Side-chain changes in an antibody Fv against UPF0235 protein C4K48_09130

The target, UPF0235 protein C4K48_09130 from a Thorarchaeota archaeon: MEAVDILIDMSEKSIWENERGTFIKVIVRPNSRSKEFVSEMTPEAVHLNLTGPAREGKANTELVKRMAKTLGVTTGTITMVAGHRSREKTLLVTDITREVVIQKLSEAI

The starting Fv: VH: QVQLQESGPGLVKPSETLSLTCSVSGGSIIYKEWTWIRQPPGKGLEWVGYITSEGETNYNPSLKSRITISVAPSKNHFSLELTSMTAADTAVYYCARFTMEFGSMKHYWGQGTLVTVSS VL: DIVMTQSPVSLPVTPGEPASISCNSSQSLLDRWGLNRLDWYLQKPGQSPKLMIYLASNRAFGVPDRFSGSGSGTDFTLKISRVEAEDVGVYYCMQDLSDRLTFGPGTRVDIK

A model of the two together, with the target as the first chain:
Amino acid sequence: MEAVDILIDMSEKSIWENERGTFIKVIVRPNSRSKEFVSEMTPEAVHLNLTGPAREGKANTELVKRMAKTLGVTTGTITMVAGHRSREKTLLVTDITREVVIQKLSEAI
Amino acid sequence: QVQLQESGPGLVKPSETLSLTCSVSGGSIIYKEWTWIRQPPGKGLEWVGYITSEGETNYNPSLKSRITISVAPSKNHFSLELTSMTAADTAVYYCARFTMEFGSMKHYWGQGTLVTVSS
Amino acid sequence: DIVMTQSPVSLPVTPGEPASISCNSSQSLLDRWGLNRLDWYLQKPGQSPKLMIYLASNRAFGVPDRFSGSGSGTDFTLKISRVEAEDVGVYYCMQDLSDRLTFGPGTRVDIK
């Protein structure tokens, strides 16, 4: 069984698709020394490392930029629909399917 | 499904400290932001403040010197203390969580608890 | 603080007729992603507030399509195309653009 197939089964609450696009619930670790963007995928959230503080606009800009690169989309397709003040955030990504999001995030671990 | 429940005394004497706890069930308190809102009887809603699970707080400036909001992750609770209570602080107190789940905005409110300030 | 105002203060309505409620903010509620951070709540007597419209124009789950929200920046409107008896209560707008949430003073909708 491929690791991607296991992650598809385990991402039921963290990654959701509807007619607006694919939603990704993320938990960010600010001020991280890790260079790895995606640290873990759990059923509840995708865990991410950011170098900046979570509350500054630079950290949210870093999040969107690195997510766009990881997913192979432009930053303009990503909006933060919830969680701009907290470590738990929800992103909406247009023009990409849930299955492709899971695949690209798992490849980035 | 996340559920919020306020608990604490319904009656507080003037000048004493109100202490309320919000119990969170159906989900973990960590990594999130948690809010207190109050409503004096017959009046509008007033934001009291929030806390992140990491302990970062922001308080309504009109109440700021009297508020302490805290989080107890091991108990899955967060709390409000409001010192020097007066009749103006009589209100229904709500705990709340504003989030998005499954692509839909979800706003969770407790049932509210009436706190009366009386001699 | 972002000051929120609402009009009218009280709105008596006849069932089956439309209703319209205005909300204004002291500064623009557009965030950096182009979302208007304005929500509408209904509080029925004796109940907690219930989310009706989020991000200016999106109906919350289970909210009938007779409710609609519009507006951008500083001026927002909630409309009910045909008022029903269960729509009675106080409607509040709320902004969450800033770190300090603020509510409008409320609009009471009653059946006349």

In the starting model, the heavy chain met a charged target patch around Arg85, Arg87 and Glu88, while CDR-H3 lay across strands carrying Trp16, Phe23, Val81 and Thr90. CDR-L1 touched Asn60, Thr61 and the Thr79 to Val81 stretch. Antibody residues are prefixed H: or L: and numbered sequentially along each chain, and unprefixed residues are the target's. All structures and binding outcomes here came from computation, not measurement. The parent sequence means the best design at the time of each round.

Round 1 tried H:E101D/H:G103W/L:L35F, which likely lost heavily on binding against the parent sequence. No reliable pose emerged. H:Glu101 had grazed Lys25, H:Gly103 had sat near Trp16, Asn18 and Phe23, and L:Leu35 had packed on Val81. The two new aromatic side chains may have needed more room than was available.

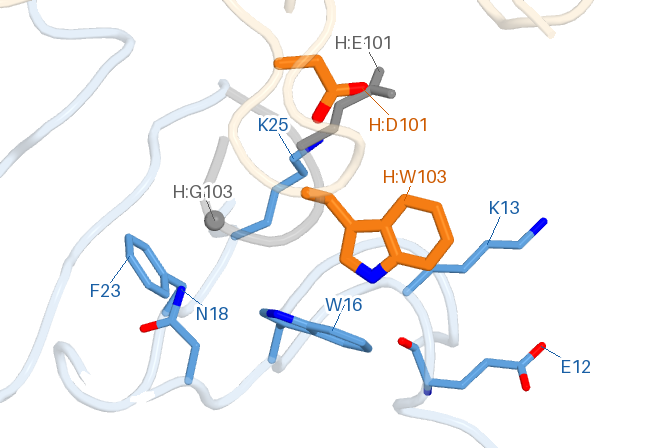
H:G103W and H:E101D laid onto the earlier pose near Trp16, Phe23 and Lys25, with old side chains gray, new ones orange and target residues blue. Here and below, any dashes link polar atoms that lie close in one sampled model; the description keeps to bonds found in a majority of the models.

In round 2, predicted binding for L:W33M/L:D99R was far weaker than for the parent sequence, with no dependable pose. L:Trp33 had covered Asn60, Thr79 and Met80, a surface that flexible methionine might fill poorly. The other substitution reversed a charge near Arg85, possibly adding repulsion.

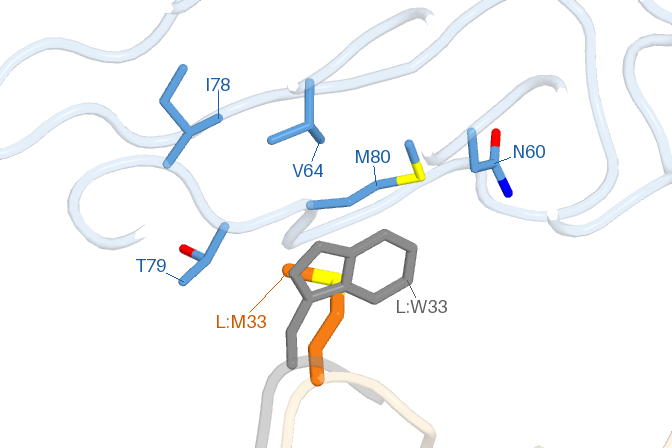
L:W33M laid onto the earlier pose beside Asn60, Thr79 and Met80.

Round 3, H:Y31W/H:G103I/L:W33F, was predicted to strongly disfavor complex formation, and its pose was uncertain. H:Tyr31 had packed on Ile27 and Arg87 and paired its backbone with Glu88. Enlarging it, replacing the glycine or shrinking the light-chain ring could each have spoiled the fit.

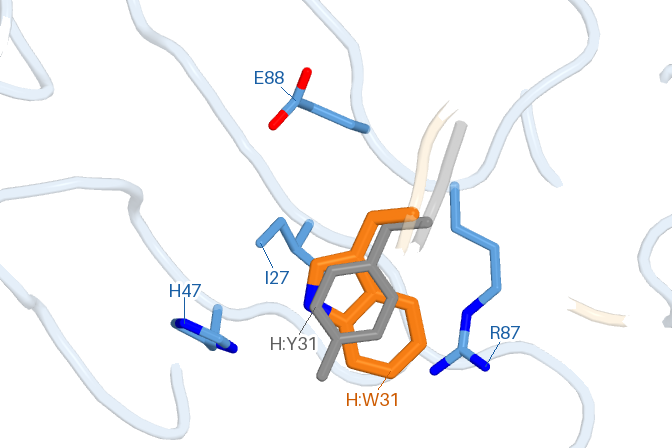
H:Y31W beside Ile27, Arg87 and Glu88.

In round 4, H:Y31V/H:K32R likely lost to the parent sequence on binding. Valine kept the tyrosine's contacts and added a backbone hydrogen bond to Ser86, while arginine preserved the salt bridge to Glu88. Farther away, H:Phe102 stopped packing on Trp16, but the local contacts did not explain the decline.

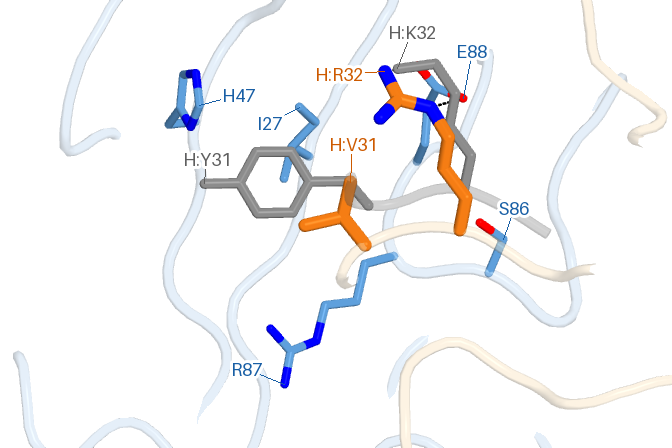
H:Y31V and H:K32R with Ile27, Ser86, Arg87 and Glu88.

Computed binding for round 5, H:K32R/H:G103I, fell far below that of the parent sequence. Arginine again held Glu88, and isoleucine only brushed Trp16. L:Leu35 gained Thr79, but H:Glu56 lost its salt bridge to Arg55 and L:Arg32 its hydrogen bond to the Gly57 backbone. A branched residue in place of glycine may have strained CDR-H3 and shifted the Fv.

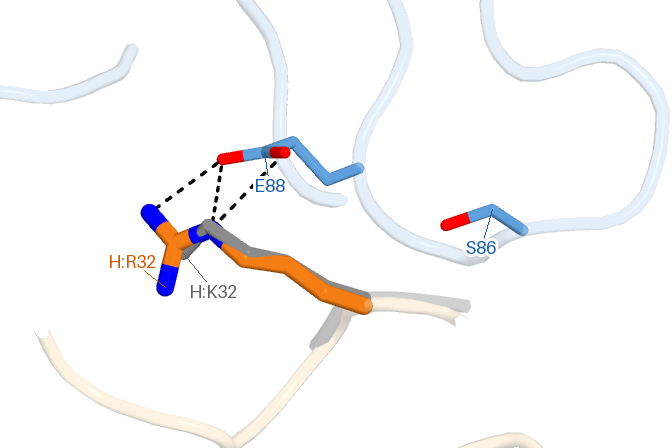
H:K32R beside Ser86 and Glu88.

Round 6, H:Y50K/H:M100T/H:G103N, seemed to sharply disfavor the modelled complex, leaving no trustworthy pose. H:Tyr50 had packed on Arg85, where lysine would bring like charges together. H:Met100 had spanned Phe23, Val81 and Thr90, probably too far for threonine, and the neighboring glycine was replaced as well.

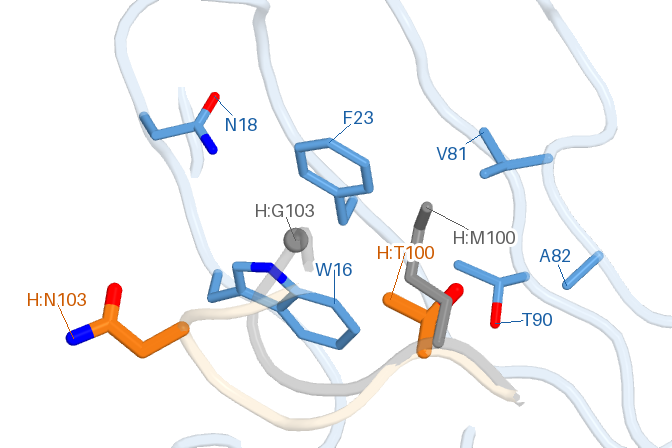
H:M100T and H:G103N near Trp16, Phe23, Val81 and Thr90.

Round 7 tried H:K32Y/L:W33I, a likely loser on binding by a wide margin. The Fv could not be placed with confidence. Tyrosine lacked the charge that H:Lys32 had offered Glu88, and isoleucine lacked the broad ring that had rested on Asn60, Thr79 and Met80.

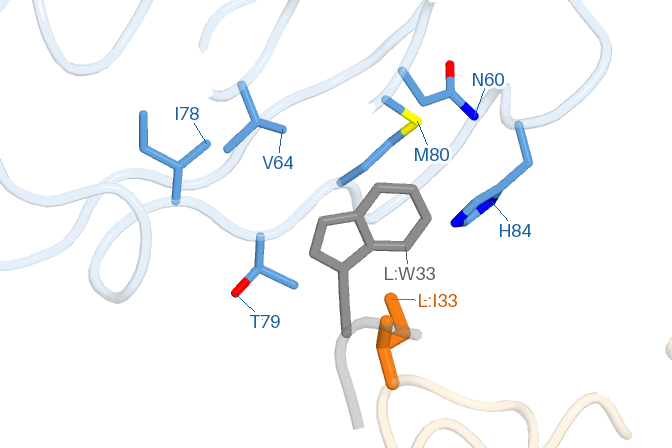
L:W33I near Asn60, Thr79 and Met80.

For round 8, H:E56D/L:S98F, predicted binding was stronger than for the parent sequence, so both substitutions were carried forward. The shorter aspartate gave up the packing and salt bridge with Arg55, and phenylalanine made no stable contact where serine had grazed Arg85. H:Tyr50 gained a hydrogen bond to Arg85, so the benefit may have come indirectly, through better seating around that arginine.

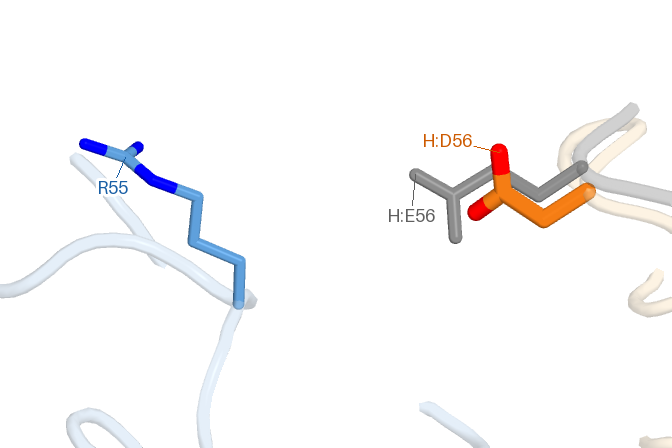
H:E56D with Arg55.

Round 9, H:F102M/L:N58Y/L:L101I, was predicted to favor complex formation and became the parent sequence. Methionine kept the packing and backbone hydrogen bond with Trp16 but let go of Lys13. Tyrosine packed on Arg20, which asparagine had hardly reached, and aromatic rings generally pair well with arginine. L:Ile101, like the leucine, only skimmed Arg85. Elsewhere H:Glu33 gained packing on Arg85 and the L:Phe98 backbone bonded to His84. No single substitution could be credited.

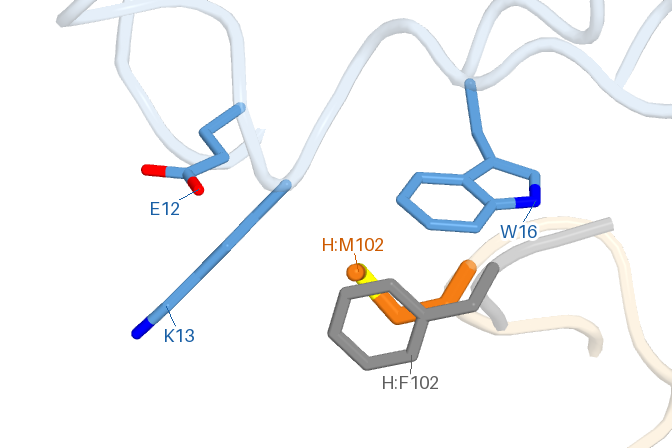
H:F102M beside Glu12, Lys13 and Trp16.

In round 10, H:R97H/H:M102R likely beat the parent sequence on binding, and both were kept. Histidine dropped the salt bridge from H:Arg97 to Glu88, which H:Lys32 still engaged. The new arginine retained the packing and backbone bond with Trp16. Its positive charge could suit the indole face, though the contacts alone did not account for the gain.

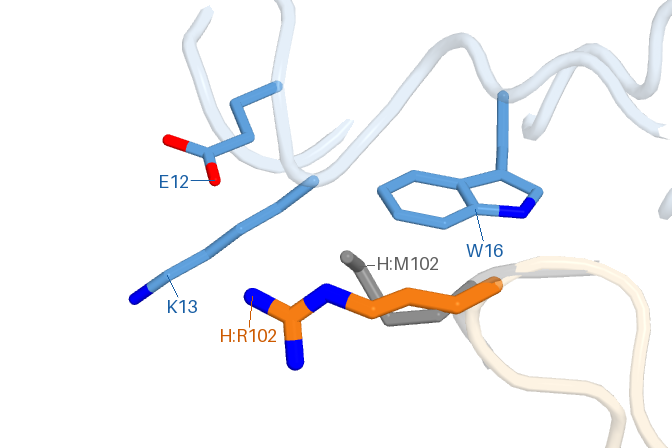
H:M102R beside Glu12, Lys13 and Trp16.

Modelled binding in round 11, with H:Y31N/H:E54W/L:W33V, was much weaker than for the new parent sequence, and no convincing pose formed. H:Tyr31 and H:Glu54 had both packed on Arg87, so that residue lost a neighboring ring and a complementary charge. Valine also offered far less surface than L:Trp33.

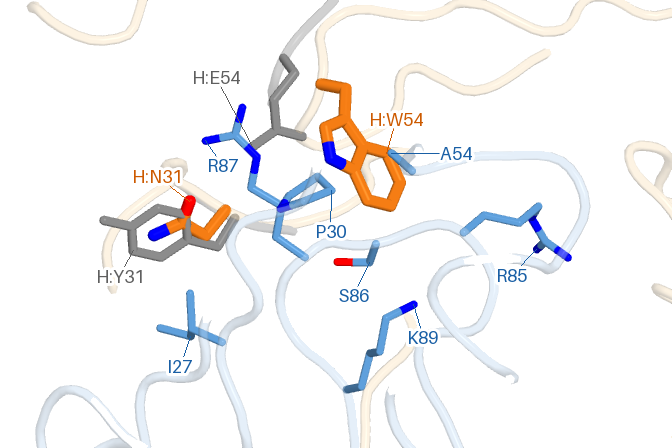
H:Y31N and H:E54W near Ile27, Arg85 and Arg87.

Round 12, H:E101R/L:L35E/L:F98N, was expected to greatly disfavor complex formation, again without a reliable pose. It put a positive charge near Lys25 and a carboxylate where leucine had packed on hydrophobic Val81, both plausible liabilities. It also changed the residue whose backbone had bonded to His84 and Arg85.

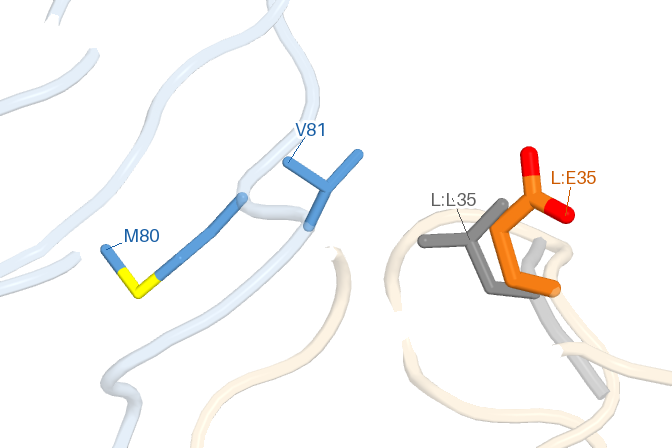
L:L35E laid onto the earlier pose beside Met80 and Val81.

In round 13, H:E33H/L:F98Q likely lost by a large margin on binding. The Fv moved to a different pose, with histidine against Glu17, Asn18, Glu19, Gly21 and Thr97, and glutamine making no lasting contact. Both original residues had engaged Arg85, H:Glu33 through a salt bridge, which suggested that this arginine helped set the orientation.

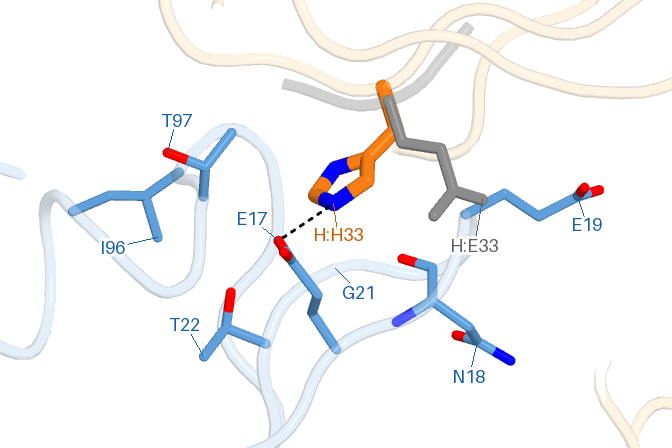
H:E33H with the old binder laid onto the new pose, near Glu17, Asn18, Glu19 and Thr97.

Predicted binding for round 14, H:M100L/L:R32Y, was far below that of the parent sequence. Leucine kept Phe23, Thr90 and a backbone bond to Lys25 but traded Val81 for Trp16, and H:Arg102 lost its backbone bond to Trp16. Tyrosine did not replace the hydrogen bond from L:Arg32 to Thr61. A new backbone bond from L:Asp96 to His84 apparently could not compensate.

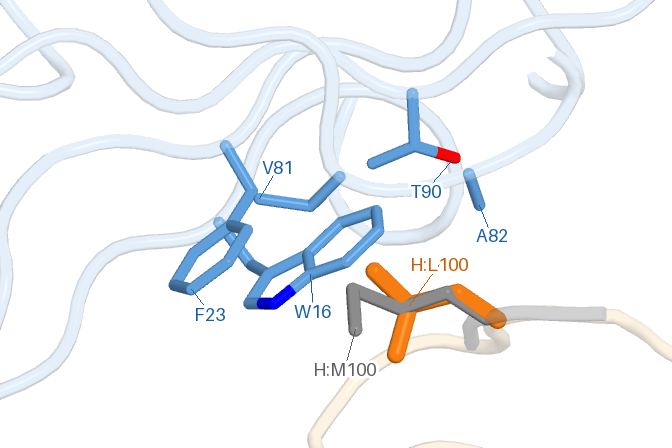
H:M100L among Trp16, Phe23, Val81 and Thr90.

Round 15, L:R32Y/L:L35G, seemed to disfavor the modelled complex. The Thr61 bond was lost again, and glycine had no side chain to pack on Val81. L:Leu55 picked up Val81 and L:Trp33 shifted from Thr79 to Val64, while L:Arg37 lost its bond to the Val81 backbone. CDR-L1 appeared to have slid.

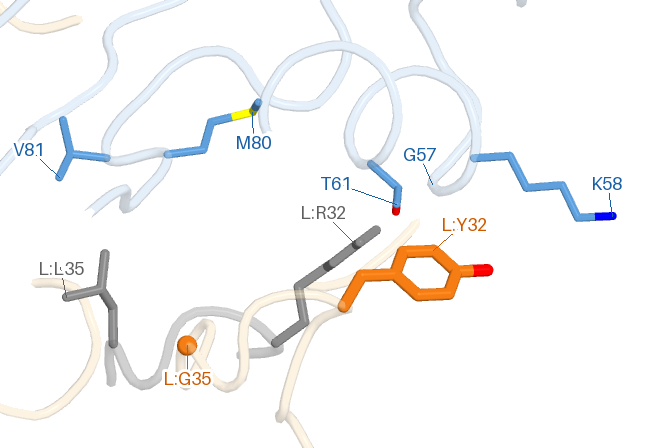
L:R32Y and L:L35G near Gly57, Thr61 and Val81.

Round 16, H:M100A/H:R102E/H:S104Y, likely lost to the parent sequence on binding. Alanine kept Thr90 and the Lys25 backbone bond but could not reach Phe23 or Val81. Glutamate lost arginine's hold on Trp16, and tyrosine, replacing a serine with no steady contact, only grazed that ring. Thinner CDR-H3 packing was a plausible cause.

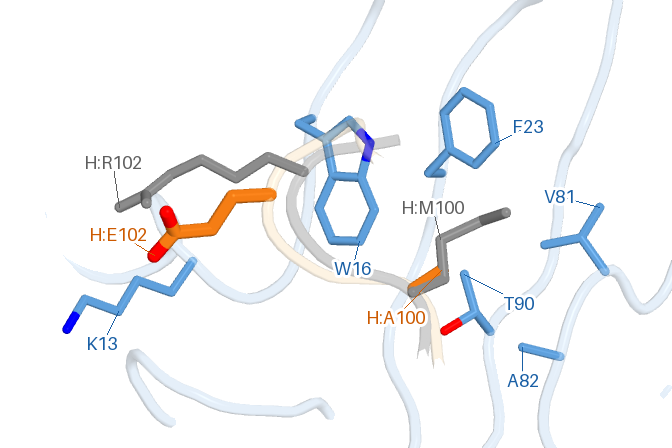
H:M100A and H:R102E near Trp16, Phe23, Val81 and Thr90.

In round 17, computed binding for H:Y31R/L:R32K/L:F98W was weaker than for the parent sequence. Lysine kept the Thr61 bond and tryptophan kept both backbone bonds. H:Arg31 held Ile27 and Glu88 but lost the tyrosine's contacts with Arg87, perhaps through charge repulsion. The bonds from H:Arg102 to Trp16 and L:Arg37 to Val81 also went, despite some new light-chain packing.

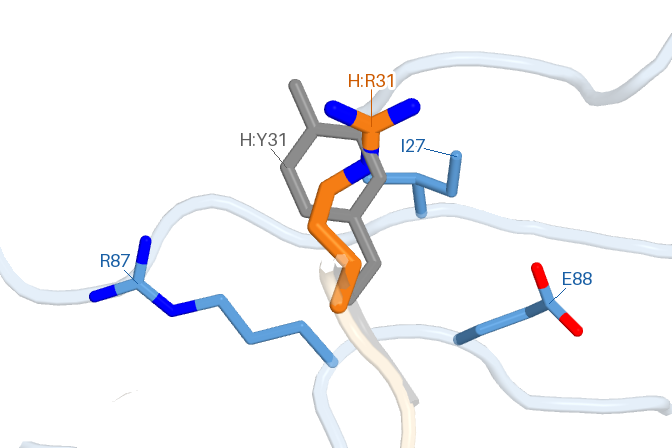
H:Y31R beside Ile27, Arg87 and Glu88.

Round 18, H:K32L/L:F98L, was predicted to disfavor complex formation. H:Leu32 still packed on Glu88 but could not form a salt bridge, and a new hydrogen bond from H:Thr99 to Glu88 was presumably a poor substitute. L:Leu98 bonded to Arg85 but no longer His84, and H:Tyr31 lost its backbone pairing with Arg87.

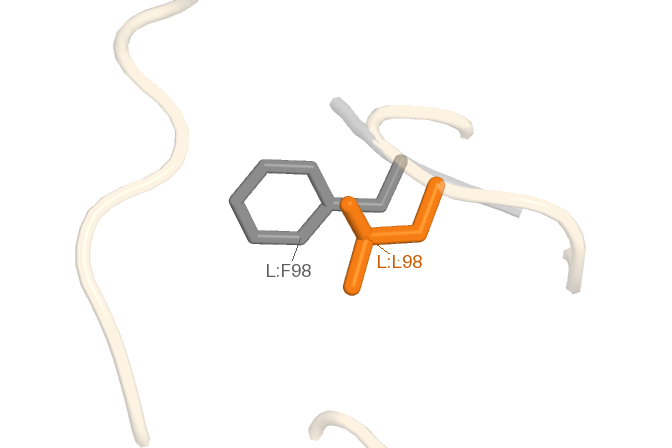
L:F98L, with no target residue close enough to be drawn.

The best design overall came from round 10 and carried H:E56D/H:R97H/H:F102R/L:N58Y/L:S98F/L:L101I. It had a confidently modelled interface and was predicted to bind far better than the starting Fv.

Its sequence: VH: QVQLQESGPGLVKPSETLSLTCSVSGGSIIYKEWTWIRQPPGKGLEWVGYITSEGDTNYNPSLKSRITISVAPSKNHFSLELTSMTAADTAVYYCAHFTMERGSMKHYWGQGTLVTVSS VL: DIVMTQSPVSLPVTPGEPASISCNSSQSLLDRWGLNRLDWYLQKPGQSPKLMIYLASYRAFGVPDRFSGSGSGTDFTLKISRVEAEDVGVYYCMQDLFDRITFGPGTRVDIK

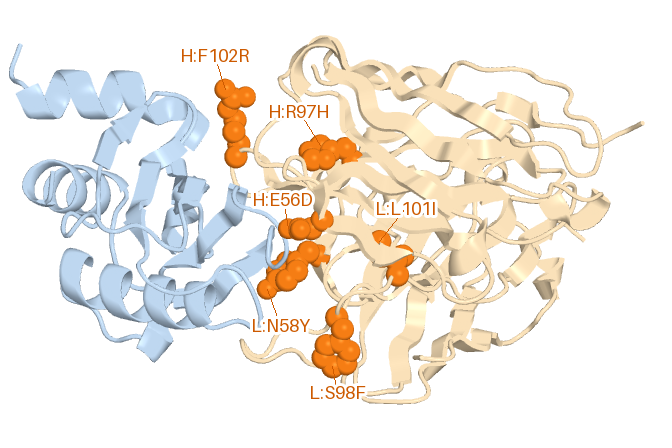
The whole final complex, with the target pale blue, the binder pale orange and side chains that differ from the start as orange spheres.

Every round changed several residues, so preferences at single positions remain inferences. On the charged patch, the predictions favored surrounding Arg85 with acidic H:Glu33 and L:Asp96, the ring and hydroxyl of H:Tyr50, and the backbone of L:Phe98. They also favored H:Tyr31 against Ile27 and Arg87, and H:Lys32 paired with Glu88. The salt bridges from H:Glu56 and H:Arg97 appeared dispensable.

Across the strands, the models favored long, unbranched H:Met100 over Phe23, Val81 and Thr90, and a residue at H:102 able to pack on Trp16 while bonding through its backbone. On the light chain they favored broad L:Trp33, aliphatic L:Leu35 on Val81, hydrogen-bond donors L:Arg32 and L:Arg37, and L:Tyr58 against Arg20. They argued against replacing H:Gly103 or L:Trp33, since every variant that did so was predicted to bind far worse. They also argued against removing the charge at H:32 or H:33, or adding positive charge beside Lys25, Arg85 or Arg87.